# Shaping a minibinder against an MD-2-related lipid-recognition protein

The surface this binder covers combines an exposed stretch of β-strand, a nearby helical segment bearing arginine and leucine, and a loop rich in proline and phenylalanine. It belongs to an MD-2-related lipid-recognition domain-containing protein from Cellia.

Target sequence: MSLLQNRLIPVLVILSVGQSVSIAKYKIIPFITHANVTSNPSFVNATFEIISTLSENRINFDFTVVQPIAGPRLTVVLWLNVGSGLLQAPFYNQTIDVCSLIKNPGTHRLVQIVYREFRRHGNVPSKCPFPAGLYKFRDISTNQMRLPPFFTQSNFMVDVIGLTSLTKAHTLDTRWYGVINHVKCTPTERC

Starting binder, 63 residues: VNLDRPNLTDAERDEARAELRRLARRFRAGRGTPADLVRFLRLLANLGFPDDWARFYRAVLRR

Predicted starting complex, target first:
């Protein structure tokens, strides 16, 4: 055995053990099974379409704001392991100032994961009050909503509720249902 | 601290950070439970993963 083969043998043993350690890279992504969206027609009209493949969704979303929204807020409530109903405490429960989110999304890191994909796939407002107009989003991919490693495979339910601070009126009520999957990355994708 | 309400006050945020430190000490001592882990993660998420969260995460929840 040459010195090169002697070095390759320890490397191959390390790579074999490292193969069990350096397992295939996994992504942790949501898969949406269904959703309910109810608009308050005094403020918004929202429509959506979910296009599903085996392991990911693509979402098209139209959001018409019929009058400017002063003091826009989002209430985000996430439940995990929704097996026996909603008696469990929520994993995440925050009411977020949308204008602050636009200026600094990093203060809401879980929401930033989703917000970033909305920004990439449509027009988000750049200023407040939230302007009237049509906001179109196309081909939003749940494959790009990469969740932190502490999320296990489980079902989930998330409420995303739009609010105005002036009257505390709901502008938009949404509820999203799905599963969190650990999926092997393909060789060509960014994991 | 009560994480069932939608937002924490500043005082409650301080209390949540203190609870995070207590849980981290429990994990470092080998006394952390699965329920403690869930509570720890809920606190981190609802605090918005504060700037030093990676330090807490690596010290307590290393894989």
């Amino acid at each position: 055995m040459s010195l090169l083969q002697n070095r390759l043998i320890p490397v191959l043993v390390i790579l074999s053990v490292g193969q069990s350690v350096s397992i295939a890279k996994y992504k942790i992504i949501p898969f949406i099974t269904h959703a309910n969206v109810t608009s308050n027609p005094s403020f918004v009209n929202a429509t959506f379409e979910i296009i599903s493949t085996l392991s990911e969704n693509r979402i098209n979303f139209d959001f018409t704001v019929v009058q400017p929204i002063a003091g826009p807020r989002l209430t985000v409530v996430l439940w995990l392991n929704v097996g026996s109903g909603l008696l469990q405490a929520p994993f995440y429960n925050q009411t977020i100032d949308v204008c602050s989110l636009i200026k600094n999304p990093g203060t809401h890191r879980l929401v930033q994961i989703v917000y970033r994909e909305f920004r990439r796939h449509g027009n988000v407002p750049s200023k407040c009050p939230f302007p009237a107009g049509l906001y179109k989003f196309r081909d939003i991919s749940t494959n790009q909503m990469r969740l932190p490693p502490f999320f296990t495979q489980s079902n989930f339910m998330v409420d995303v509720i739009g609010l105005t601070s002036l009257t505390k009126a709901h502008t938009l009520d949404t509820r999203w249902y799905g599963v969190i999957n650990h999926v092997k990355c393909t060789p060509t994708e960014r994991c | 601290v009560n994480l069932d309400r939608p937002n924490l006050t500043d005082a409650e945020r301080d209390e949540a950070r203190a609870e995070l430190r207590r849980l981290a000490r429990r994990f470092r001592a080998g006394r952390g439970t699965p329920a403690d882990l869930v509570r720890f993660l809920r606190l981190l998420a609802n605090l918005g993963f504060p700037d030093d969260w990676a330090r807490f995460y690596r010290a307590v929840l290393r894989r």

Each step makes one or more substitutions in the incumbent, the best binder so far, and is judged against it. All structures and outcomes here are computed, and none has been confirmed by experiment.

## Step 1: D4→E

What is D4→E likely to do to binding?

Result: Likely diminish it greatly. In the binder's N-terminal loop, D4 hydrogen-bonds through its backbone to target N93. Glutamate keeps the charge and adds only a methylene group, yet the variant has no reliable predicted pose. A backbone contact does not explain such sensitivity. D4 stays.

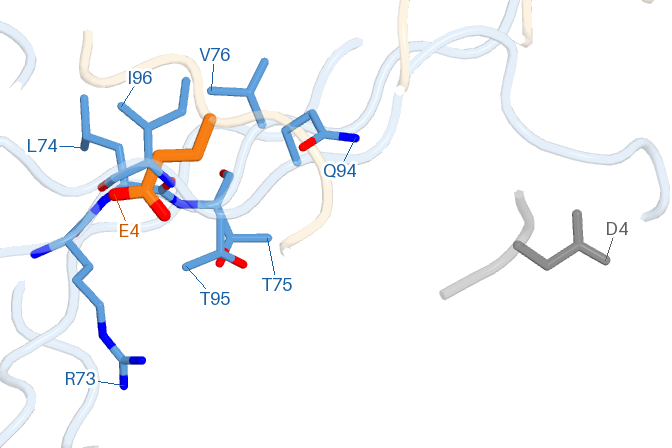
D4→E near target T75, Q94 and T95, with the old side chain gray, the new one orange and target residues blue. Only one of the repeated predictions is pictured each time, with dashes for its possible hydrogen bonds; the text follows the consensus of the predictions, so the two can differ.

## Step 2: R5→Y, Y57→N and R63→Y

Would R5→Y, Y57→N and R63→Y together be a gain or a loss for binding?

Result: A large predicted loss, so the incumbent stands. Binder Y57, in helix 3, rests against target P149 and F150, whereas loop residue R5 only grazes target N93 and terminal R63 has no lasting contact. The variant cannot be placed with confidence. Losing an aromatic ring from a nonpolar patch is a plausible cause, though it is not tested alone.

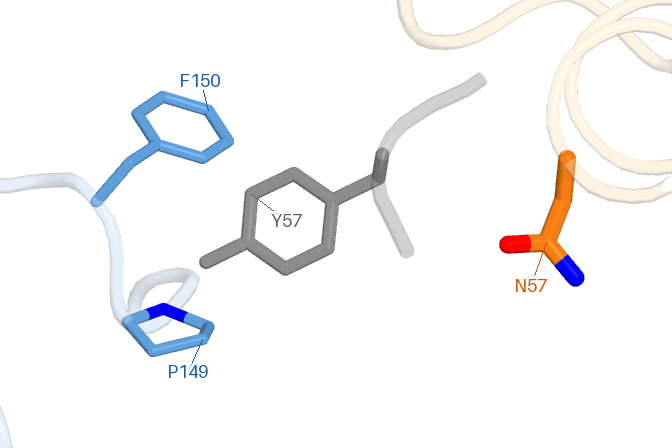
Y57→N beside target P149 and F150.

## Step 3: N7→R, L41→E and D51→E

Does the variant with N7→R, L41→E and D51→E bind more tightly than the incumbent?

Result: No; predicted binding is far weaker. In the incumbent, loop residue N7 hydrogen-bonds to the backbone of target T95, L41 in helix 2 lies against target F91 and F150, and D51 in helix 3 forms a salt bridge with target R109. No convincing complex emerges for the variant. A carboxylate between two phenylalanines may be costly, but any of the substitutions could contribute, and all are dropped.

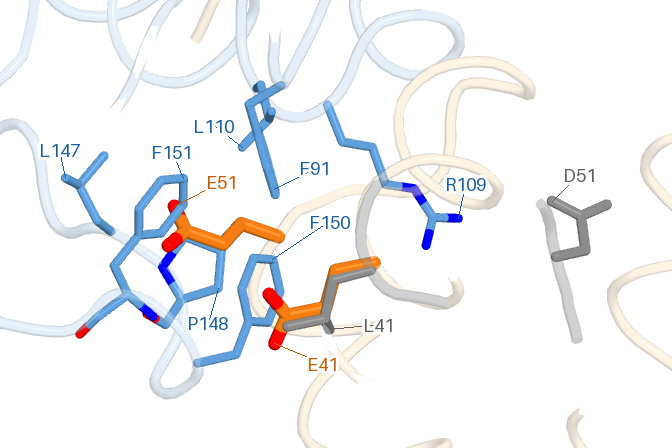
L41→E and D51→E with target F91, R109 and F150.

## Step 4: G48→D

Can G48→D be regarded as beneficial for engaging the target?

Result: Yes, it is predicted to be beneficial. Binder G48, in the loop after helix 2, only brushes target T107 and R109. Aspartate sits against target H108 and hydrogen-bonds to the R109 backbone. A short carboxylate is well suited to accepting bonds from backbone NH groups, which probably explains the gain. This variant becomes the incumbent.

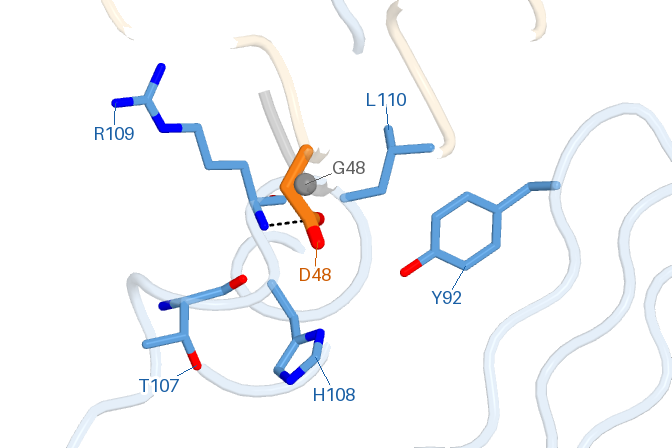
G48→D among target Y92, H108, R109 and L110.

## Step 5: L3→H

Does L3→H favour binding or disfavour it?

Result: It disfavours predicted binding. Binder loop residue L3 hardly reaches target N93, while histidine lies against target T75, D159 and I161, hydrogen-bonding to the first two. However, the binder shifts: its D4 and P6 lose contact with target N93, and its N7 loses a bond to target Q94. The new contacts apparently fail to repay that displacement, and L3 stays.

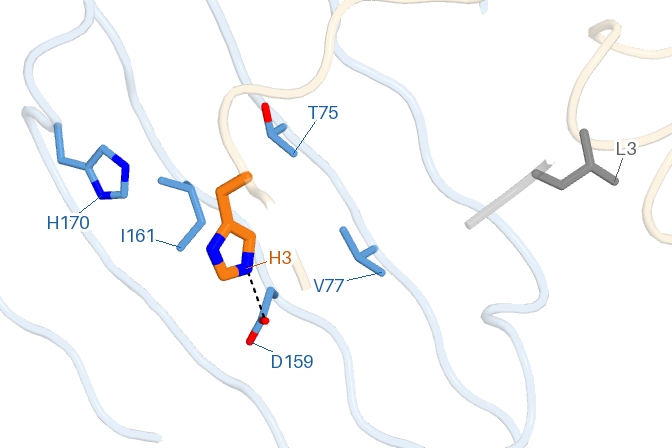
L3→H with target T75, D159 and I161.

## Step 6: R5→Q

What is R5→Q likely to do to binding?

Result: Likely nothing. Arginine and glutamine both merely skim target N93 from this binder loop, suggesting that the positive charge contributes little. The incumbent keeps R5.

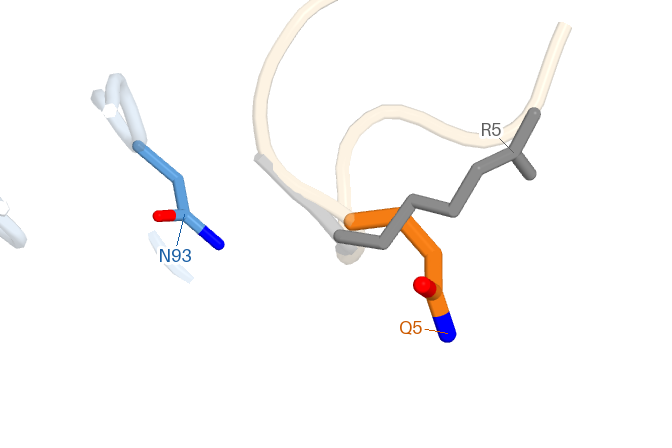
R5→Q near target N93.

## Step 7: N46→Q

Would N46→Q be a gain or a loss for binding?

Result: A large computed loss. From helix 2, binder N46 hydrogen-bonds to the backbone of target F91 and N93, rests on Y92, and bonds to Q94 through both backbone and side chain. Glutamine retains only the bond to the N93 backbone and its own backbone bond to Q94, and the binder moves. The same amide on a longer stalk seems to miss the strand's geometry. N46 stays.

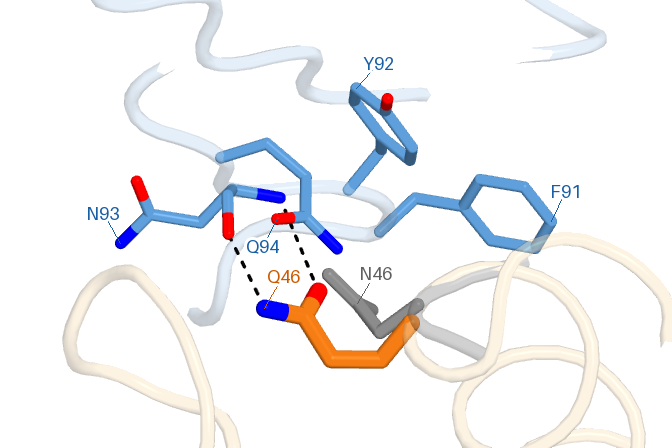
N46→Q against target F91, Y92, N93 and Q94.

## Step 8: D51→A

Does the D51→A variant bind more tightly than the incumbent?

Result: No, predicted binding is essentially unchanged. Alanine removes the salt bridge from binder helix 3 to target R109 and offers no lasting contact in return, while the pose shifts. The bridge appears dispensable, as is common where water competes for the charges. The incumbent retains D51.

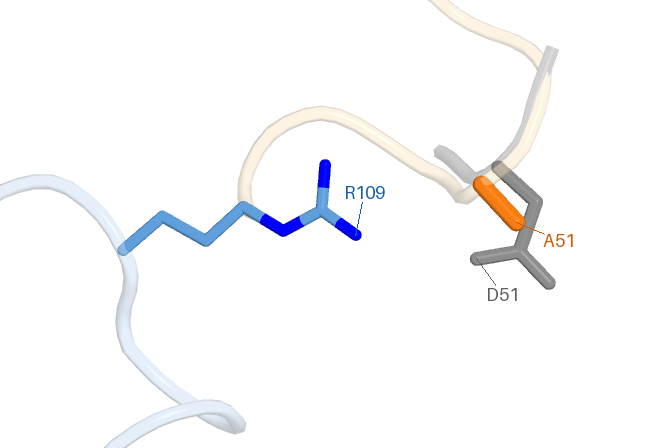
D51→A beside target R109.

## Step 9: N46→F

Can N46→F be regarded as beneficial for engaging the target?

Result: No, it is predicted to be highly detrimental. Phenylalanine cannot make the side-chain hydrogen bonds that tie binder N46 to target F91, N93 and Q94, and no dependable pose is found. Together with the glutamine result, this suggests that both size and polarity matter here. The substitution is discarded.

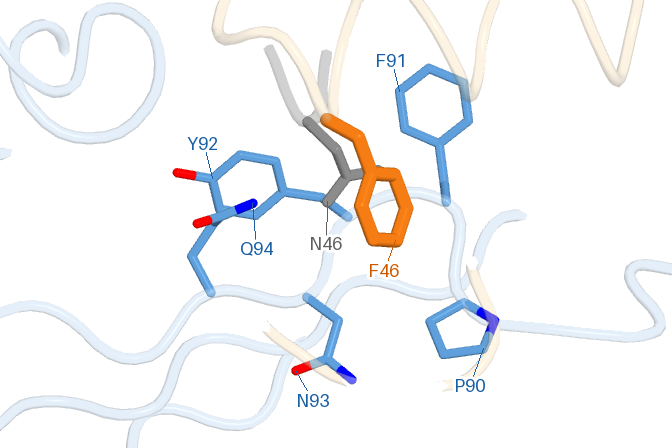
N46→F along target residues P90 to Q94.

## Step 10: L41→F, N46→F and L61→V

Do L41→F, N46→F and L61→V together favour binding or disfavour it?

Result: They strongly disfavour it in the prediction. Binder L41 contacts target F91 and F150, and L61 in helix 3 also meets F150. With both resized and the N46 amide gone, the binder's placement is uncertain. N46→F is damaging enough alone, so little can be learned about its companions except that they do not rescue it. None is kept.

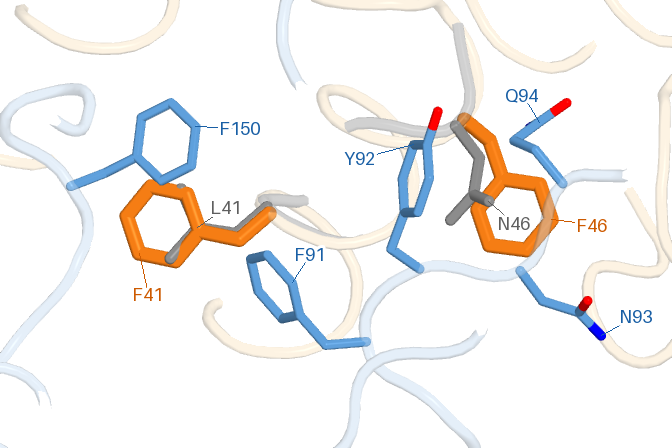
N46→F and L41→F with target F91, N93, Q94 and F150.

## Step 11: D48→N, F49→G and D51→A

What are D48→N, F49→G and D51→A likely to do to binding?

Result: Likely diminish it greatly. All three binder residues engage target R109 in the incumbent, with D48 also touching target H108 and loop residue F49 leaning on target L110 and F150. The variant has no trustworthy pose. Since D51→A alone is neutral, suspicion falls on the lost charge at 48, the flexible glycine at 49, or the combination. The incumbent stands.

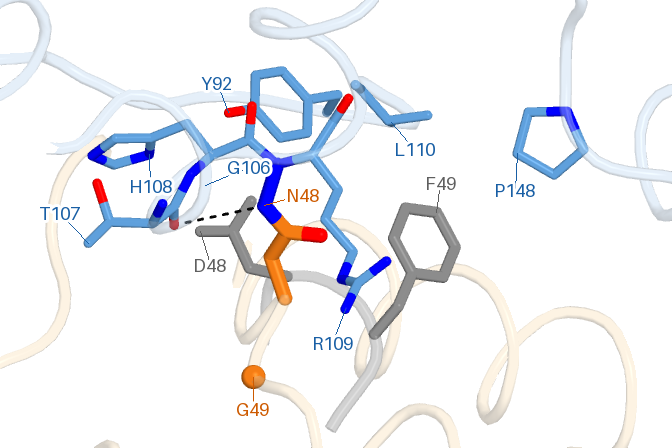
D48→N and F49→G near target H108, R109 and L110.

## Step 12: N7→H

Would N7→H be a gain or a loss for binding?

Result: Neither one, as modelled. Binder N7 hydrogen-bonds to target Q94 and the T95 backbone, whereas histidine only grazes target N93. Meanwhile, binder P6 trades its packing against N93 for a backbone-to-backbone bond with T95, and binder D48 picks up target T107. These adjustments may offset the loss. N7 stays.

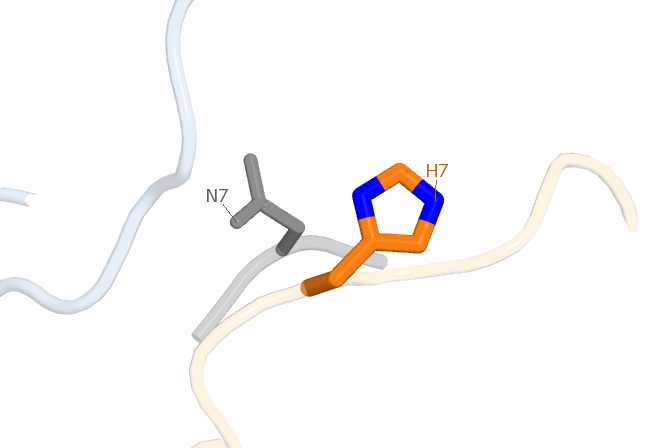
N7→H in the binder, with no target residue close enough to be drawn.

## Step 13: A45→E, P50→G and L61→I

Does the variant with A45→E, P50→G and L61→I bind more tightly than the incumbent?

Result: No; computed binding is far weaker. Binder A45, in helix 2, fits against target F91. In helix 3, P50 has no steady partner and L61 meets target F150. The variant cannot be reliably positioned. Glutamate may crowd the aromatic patch with a charge, and glycine may loosen the helix, but their effects are not separated. All three are dropped.

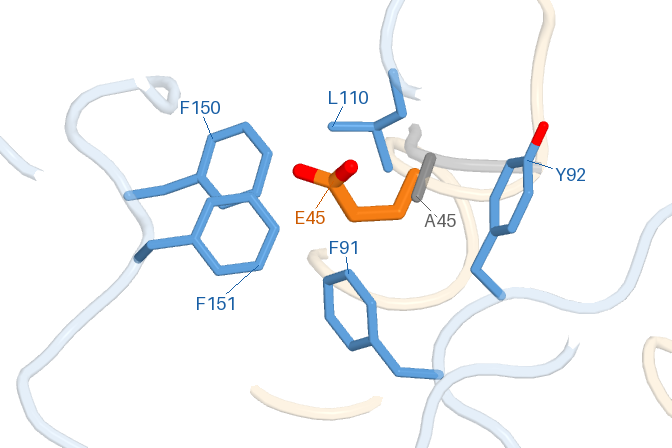
A45→E among target F91, Y92, L110 and F150.

## Step 14: D48→R

Can D48→R be regarded as beneficial for engaging the target?

Result: No, it is expected to be very detrimental. Binder D48 nestles against target H108 and bonds to the R109 backbone, but arginine yields no credible complex. A long, positive hydrogen-bond donor is presumably a poor match for a site that accommodates a short, negative acceptor. D48 stays.

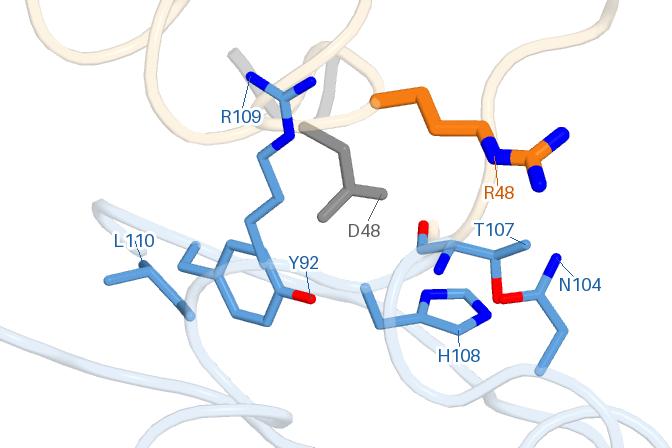
D48→R near target Y92, H108 and R109.

## Step 15: V38→H

Does V38→H favour binding or disfavour it?

Result: Neither, it seems from the prediction. Binder V38, in helix 2, makes no persistent contact, and histidine just reaches target F91 as the pose shifts. The position appears peripheral, and the incumbent keeps valine.

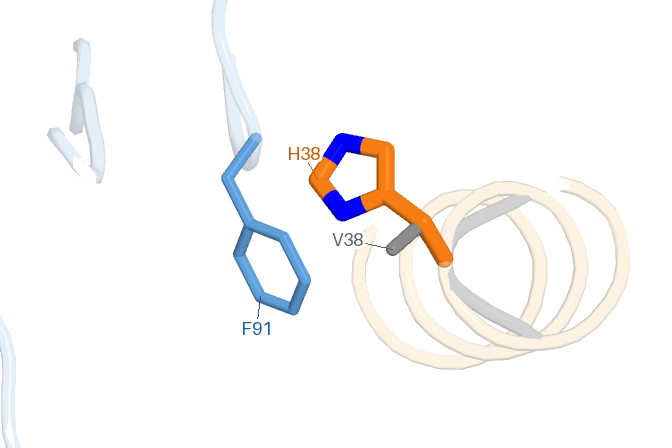
V38→H near target F91.

## Step 16: D48→L

What is D48→L likely to do to binding?

Result: Likely diminish it greatly. Leucine branches much as aspartate does, but its side chain cannot hydrogen-bond to the backbone of target R109, and the binder finds no well-defined pose. Filling this space is apparently no substitute for the polar interaction. D48 again stays.

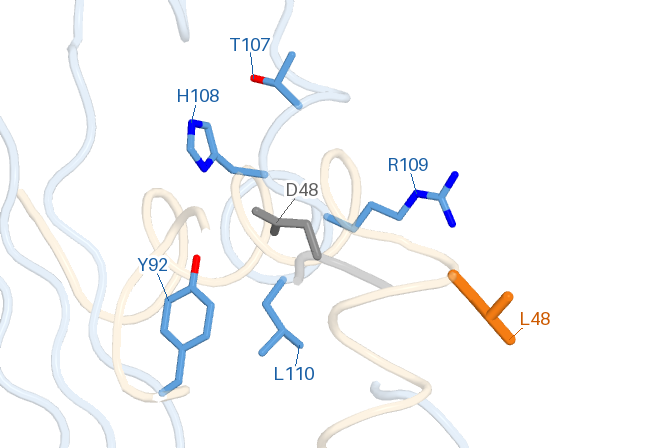
D48→L beside target Y92, H108, R109 and L110.

## Step 17: P6→D, F49→D and A54→E

Would P6→D, F49→D and A54→E together be a gain or a loss for binding?

Result: A predicted gain, and all three are carried forward. In the binder's N-terminal loop, D6 keeps proline's contacts with target N93 and Q94 and adds packing and a hydrogen bond to T95. D49 gives up phenylalanine's contacts with target R109, L110 and F150, while position 54 in helix 3 has no steady contact before or after.

Elsewhere, binder L44 and A45 now meet target F150, and binder D48 bonds to target Y92. Binder N7 loses its bond to target Q94, and D51 its salt bridge to target R109. The new hydrogen bonds and repacking may outweigh these losses, but no single substitution can be credited.

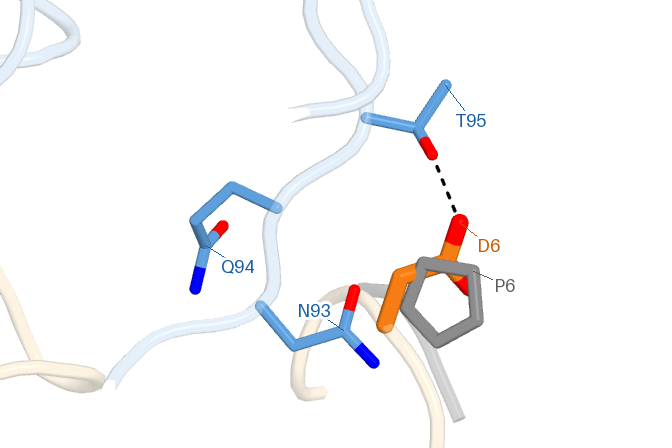
P6→D alongside target N93, Q94 and T95.

## The resulting binder

The best design overall carries P6→D, G48→D, F49→D and A54→E. It is predicted to bind far better than the starting design, and its interface is modelled with confidence.

Final sequence: VNLDRDNLTDAERDEARAELRRLARRFRAGRGTPADLVRFLRLLANLDDPDDWERFYRAVLRR

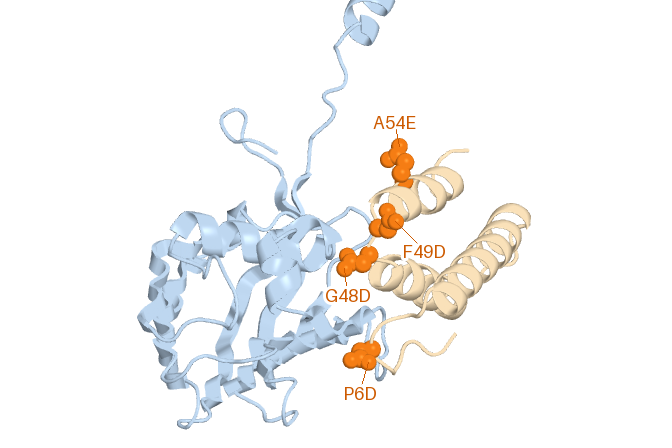
The whole final complex, with the target pale blue, the binder pale orange and side chains that differ from the start as orange spheres.

## What does this target want from a binder?

The predictions favour short polar side chains that meet the target's backbone precisely. Binder position 46 calls for asparagine against the target strand from F91 to Q94. Position 48 does best with aspartate, which in the final design bonds to target Y92 and the backbone of R109 and L110. Binder D4, D6 and N7 extend the polar contacts along target N93 to T95, although histidine is tolerated at 7.

The favoured design also covers the target's nonpolar surface. Binder L41, L44 and A45 lie over the patch formed by target F91 and F150, with binder R42 against F91 and bonded to the P90 backbone. Binder W53 spans target R109, L110, P148 and F150, and binder Y57 covers P149 and F150. Aliphatic and aromatic side chains look appropriate here, though the evidence comes from contacts and combined substitutions. The ring at binder 49 and the salt bridge from 51 are both absent from the best design.

The predictions argue against glutamine or phenylalanine at binder 46, arginine or leucine at 48, and glutamate at 4. More tentatively, they discourage charges at 41 and 45, losing the ring at 57, and new contacts that pull the binder's N-terminal loop away from the target strand.